# Editing a nanobody against a carboxypeptidase regulatory-like domain-containing protein

Target, from Comamonadaceae: MRKFLFALAAVPAMALAQAPTATSPAAYRCGGVGQDEQQAMKAQAASHDAMLTFAVDNGAYLADVEVQIRDARGATVLQARCGGPLMLVDLPQAGHYLITATAKGQTLRRSAQIGGGGKPERLAFIWPVG

Starting nanobody: QVQLVESGGGLVQAGGSLRLSCAASGSTLSIYSVGWYRQAPGKQRDFLAVIKSTGRIKYADSVKGRFTISRDNAKNTAYLQMNSLKVEDTAVYYCAAFNPRLGGERYWGQGTQVTVSS

The site spans target residues 23–29, a partly helical stretch from Q44 to D49, a strand and loop at 88–94, and a glycine-rich stretch at 114–120. Numbering is sequential along each chain, not by an antibody scheme.

All structures and outcomes here are computed rather than measured. Each variant is made from the best design so far, called the parent, and compared with it.

## R106→K

Binder R106, in CDR3, rests against target Q44 and hydrogen-bonds to S47 and H48. Does lysine here weaken or strengthen the association?

It is predicted to weaken it, and the edit is dropped. The variant cannot be placed reliably, so its contacts are unknown. Lysine keeps the charge, suggesting that arginine's reach or hydrogen bonding matters.

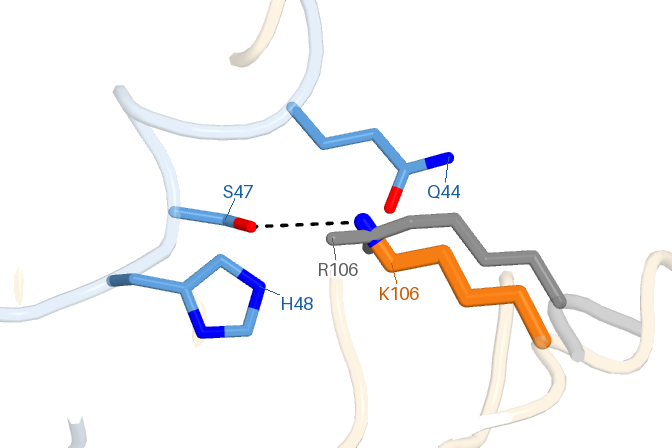
R106→K near target Q44, S47 and H48, with the old side chain gray, the new one orange and target residues blue. In every panel, a dashed line is a polar contact in that particular model; the discussion ignores those that don't recur across predictions.

## N99→R + G104→Y

In the binder's CDR3, N99 has no consistent target contact and G104 grazes target R29. How do these larger side chains alter recognition?

Predicted recognition worsens, and the parent stays. No dependable pose emerges, so contacts cannot explain the loss, and neither edit can be singled out.

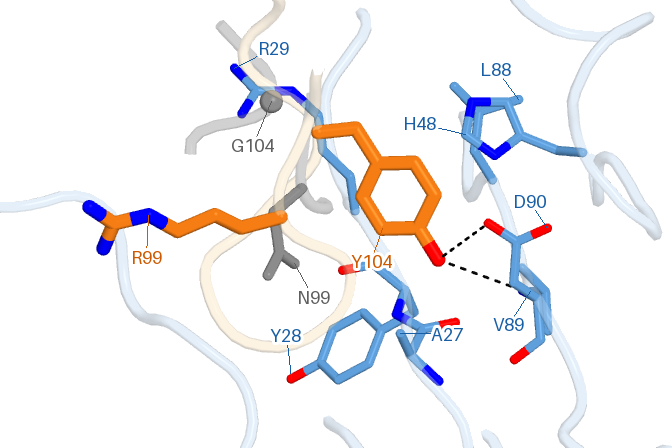
N99→R + G104→Y, with target residues including Y28, R29 and H48.

## N99→D + R106→Q

Binder N99 lacks a steady partner, while R106 meets target Q44, S47 and H48. Would you expect these edits to destabilise the complex?

Yes, the modelled complex is likely destabilised, and both are discarded. Its geometry is uncertain. Losing arginine may hurt again, though the aspartate could also contribute.

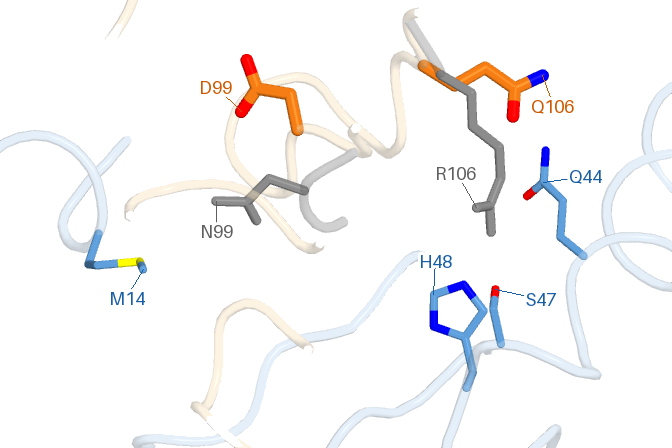
N99→D + R106→Q laid onto the parent's pose, with target Q44, S47 and H48.

## K52→E + R56→K

In CDR2, binder K52 forms salt bridges with target D49 and D90. Binder R56 also pairs with D49 and hydrogen-bonds to the target backbone at L91 and G115. Do these edits confer improved recognition?

No, computed recognition worsens, and the parent stands. There is no trustworthy pose, but glutamate would plausibly repel the two aspartates, and lysine may not reproduce arginine's hydrogen bonds.

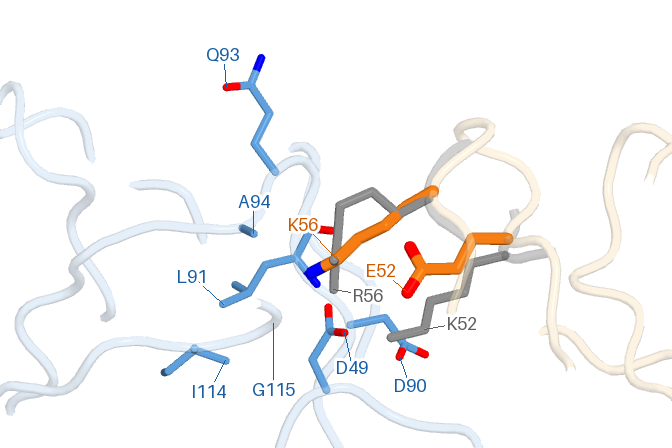
K52→E + R56→K overlaid on the parent's pose, with target D49, D90, L91 and G115.

## R101→Q

Binder R101, in CDR3, hydrogen-bonds to the target backbone at S24 and A26 and lies against A27. Does glutamine strengthen the binder's hold?

No, predicted binding stays roughly where it was, so R101 remains. Glutamine only brushes target A26, which suggests that arginine's bonds to this loop bring little net benefit.

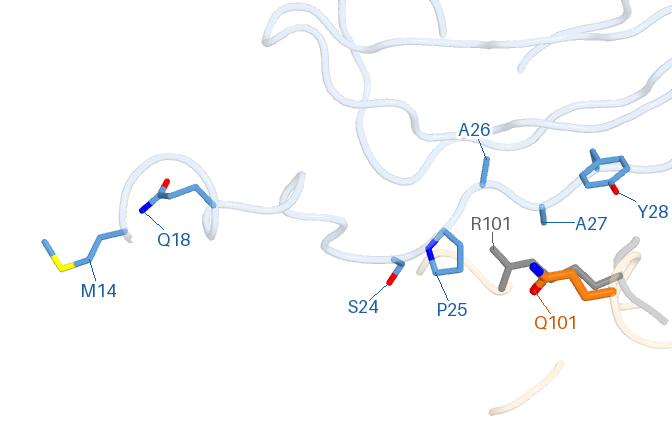
R101→Q, with target residues including S24, A26 and A27.

## L102→M

Binder L102, also in CDR3, makes no lasting target contact. Does methionine bring about stronger binding than the parent's?

No, expected binding about matches the parent's, and the edit is not kept. The pose is uncertain, but exchanging hydrophobic residues at an unengaged position may simply matter little.

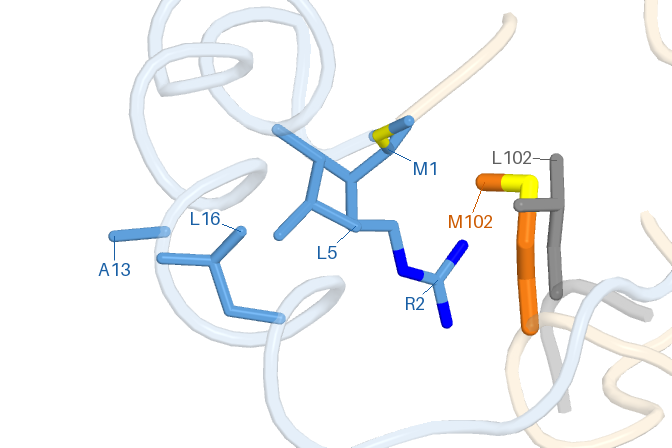
L102→M, with target M1, R2, L5, A13 and L16.

## F98→D

Binder F98, in CDR3, sits against target H48. Does aspartate weaken or strengthen the association?

It strengthens the predicted association, and this variant becomes the parent. D98 only skims target H48, and binder R106 loses its hydrogen bond to that histidine, so the contacts do not explain the gain. Perhaps removing the ring lets the loop settle better.

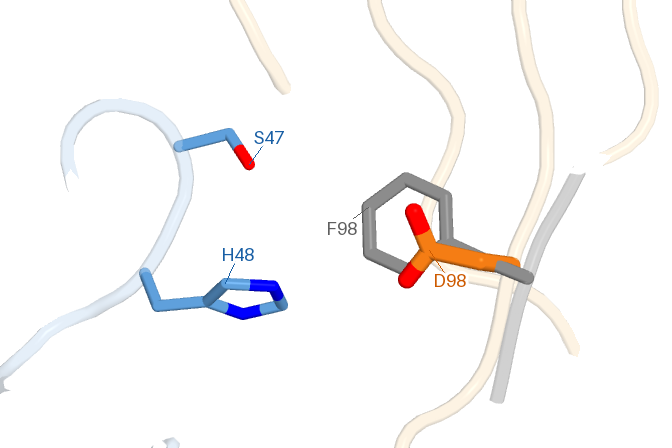
F98→D beside target S47 and H48.

## P100→L

In the new parent, CDR3 residue P100 contacts target A27, Y28 and H48. How does leucine alter recognition?

Predicted recognition improves greatly, and the edit is carried forward. L100 keeps those partners and reaches target L88, V89 and D90, probably filling a largely hydrophobic patch that proline cannot span.

Elsewhere, binder R56, Y59 and G104 gain hydrogen bonds with target L91, G118 and Q44, respectively, while binder T54 lets go of target D90 and L91.

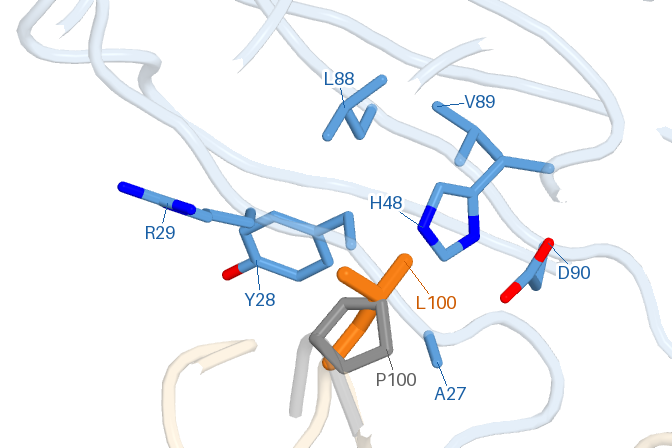
P100→L among target A27, Y28, H48, L88, V89 and D90.

## L29→I + Y59→W

Binder L29, in CDR1, has no regular target contact. Binder Y59, in CDR2, shares a backbone-to-backbone hydrogen bond with target G118. Would you expect these edits to destabilise the complex?

No, the modelled complex is likely stabilised, and both join the parent. W59 bonds to the backbone of target G116 instead and lies against G116 and G117, although binder R56 and K58 lose some hydrogen bonds to the target backbone. Glycines leave the backbone accessible, which may suit a broad, flat ring. I29 still has no steady contact, but neither edit is tested alone.

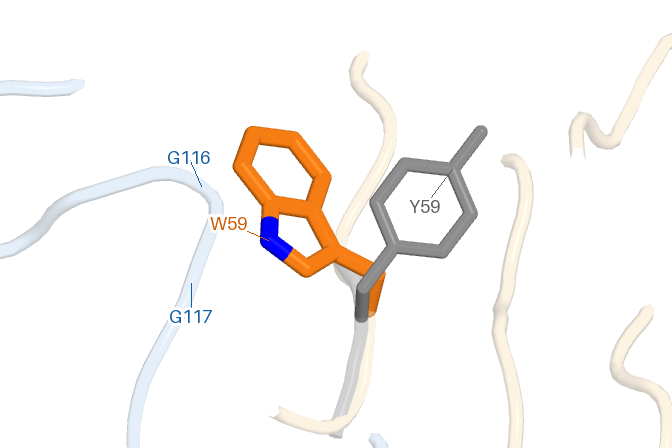
Y59→W beside target G116 and G117.

## L100→F

Binder L100 nestles among target A27, Y28, H48, L88, V89 and D90. Does phenylalanine confer improved recognition?

No, computed recognition worsens, so leucine stays. The ring gains target R29 but loses V89. Despite new hydrogen bonds elsewhere, binder V50 leaves target S47, and binder G104 loses its bond to target Q44. The patch seems to fit a branched side chain better than a larger, rigid ring.

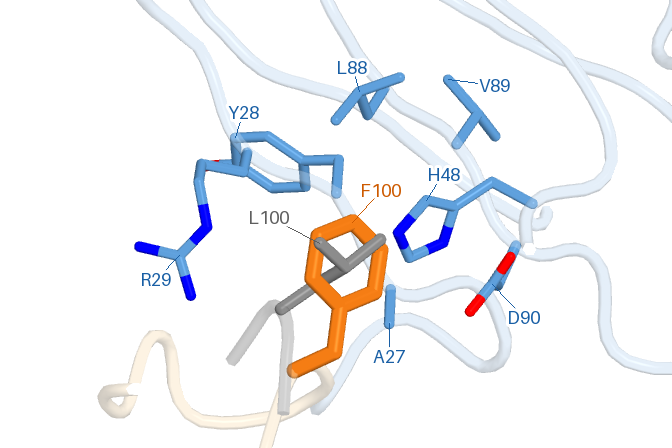
L100→F among target Y28, R29, H48, L88 and V89.

## R56→V + D98→Y

Binder R56 forms a salt bridge with target D49, bonds to the L91 backbone and touches Q93. Binder D98 grazes target Q44, S47 and H48. Do these edits strengthen the hold?

No, predicted binding gets much weaker, and both are rejected. V56 makes only glancing contacts, and binder W59 loses target G116. Y98 meets target H48 and bonds to the S47 backbone. The lost salt bridge is a plausible cause, but restoring a ring at 98 may also cost something.

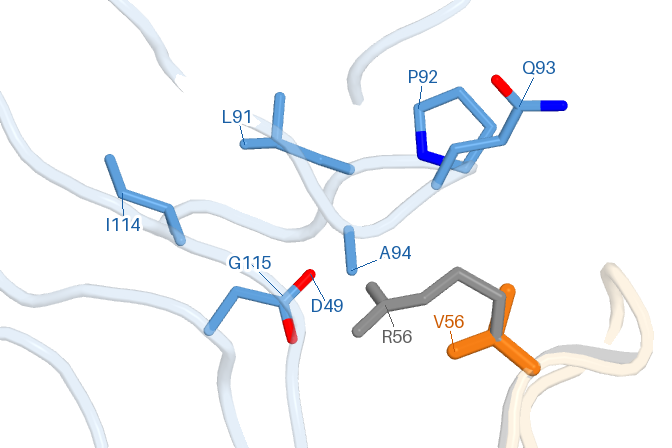
R56→V, with target D49, L91, Q93 and G115.

## I57→F

Binder I57, in CDR2, makes only faint contact with target G116. Does phenylalanine bring about stronger binding?

No, binding is predicted to weaken, and isoleucine is retained. F57 is just as loosely engaged, while binder G103 loses its backbone hydrogen bond to target R29. The local contacts offer no clear explanation.

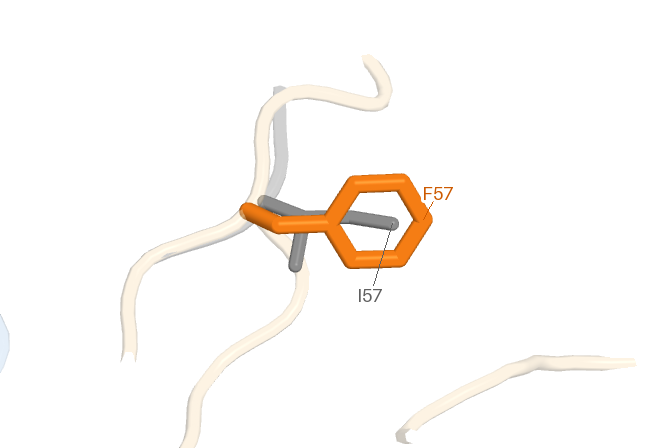
I57→F, with no target residue close enough to draw.

## W59→S + G104→F

Binder W59 lies against target G116 and G117, and the backbone of binder G104 bonds to target Q44. Does this variant weaken or strengthen the association?

It weakens the computed association, leaving the parent in place. S59 makes a backbone bond with target G118 but loses the ring's packing. F104 keeps the Q44 bond and touches target R29, E37 and M41. Losing tryptophan may outweigh those additions, or CDR3 may need glycine's flexibility.

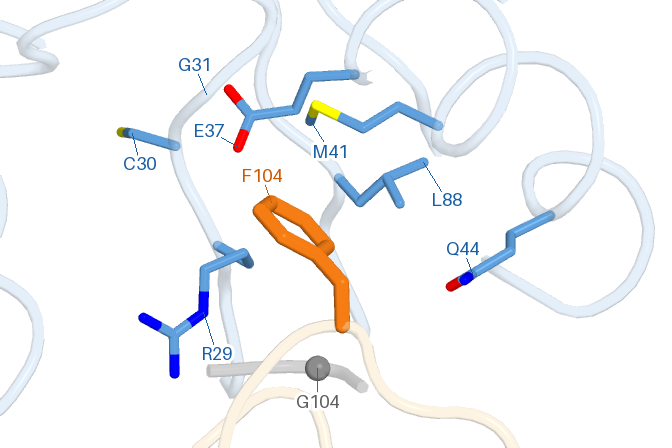
G104→F, with target R29, E37, M41 and Q44.

## K58→P

Binder K58, in CDR2, leans on target S47 and H48 and hydrogen-bonds to the G118 backbone. How does proline alter recognition?

Predicted recognition worsens sharply, so lysine stays. P58 merely brushes target G116 and G117. Binder W59 loses G116, and binder K52 loses its packing against target D90. Proline probably distorts the local backbone as well as removing lysine's contacts.

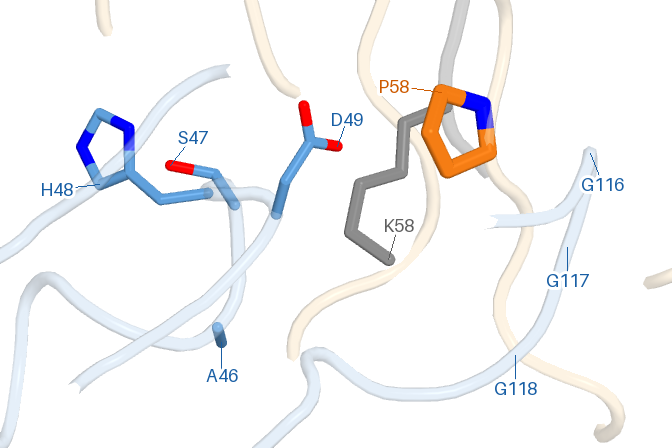
K58→P, with target S47, H48 and G116–G118.

## G104→R + R106→K

Binder G104 bonds through its backbone to target Q44, while binder R106 touches Q44 and bonds to target S47. Would you expect these edits to destabilise the complex?

Yes, the modelled complex is likely destabilised, and neither is kept. R104 trades the Q44 bond for contact with target R29 and a salt bridge to E37, while K106 keeps arginine's partners. Since R106→K alone hurt an earlier parent, R104 need not be the cause.

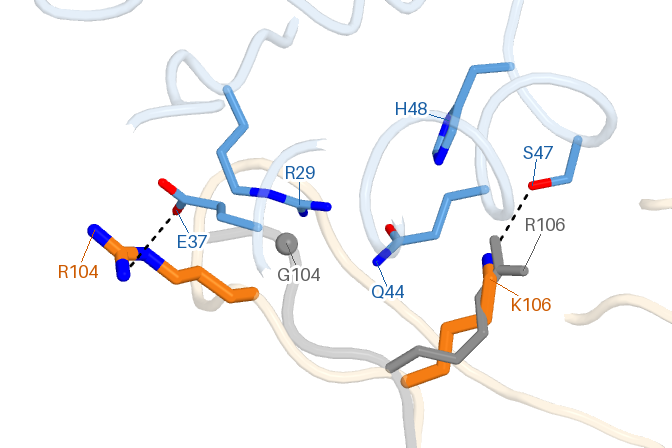
G104→R + R106→K, with target R29, E37, Q44 and S47.

## The resulting design

The best design carries L29→I + Y59→W + F98→D + P100→L. It is predicted to bind far better than the start, with a confidently modelled interface.

Its sequence: QVQLVESGGGLVQAGGSLRLSCAASGSTISIYSVGWYRQAPGKQRDFLAVIKSTGRIKWADSVKGRFTISRDNAKNTAYLQMNSLKVEDTAVYYCAADNLRLGGERYWGQGTQVTVSS

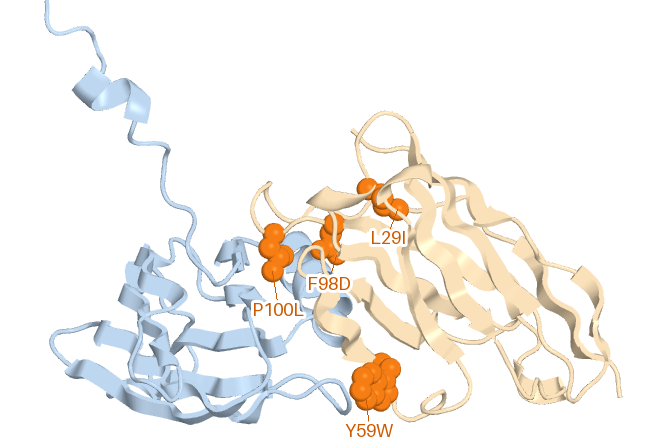
The whole final complex, with the target pale blue, the binder pale orange and side chains that differ from the start as orange spheres.

## What this target wants

The predictions favor leucine at binder position 100, over proline or phenylalanine, against the target patch around Y28, L88 and V89. They prefer aspartate to phenylalanine at 98. In CDR2, they favor positive K52 and R56 facing target D90 and D49, K58 beside target S47 and H48, and W59 on the glycine-rich loop, though that tryptophan's gain comes paired with I29. Binder R106 and framework F47 engage the target helix around S47, while binder position 101 tolerates glutamine.

The predictions argue against proline at binder position 58, phenylalanine at 57 and lysine at 106. With less certainty, because these edits come in pairs, they also discourage removing the positive charges at 52 and 56, shrinking W59 or putting a bulky residue in place of G104.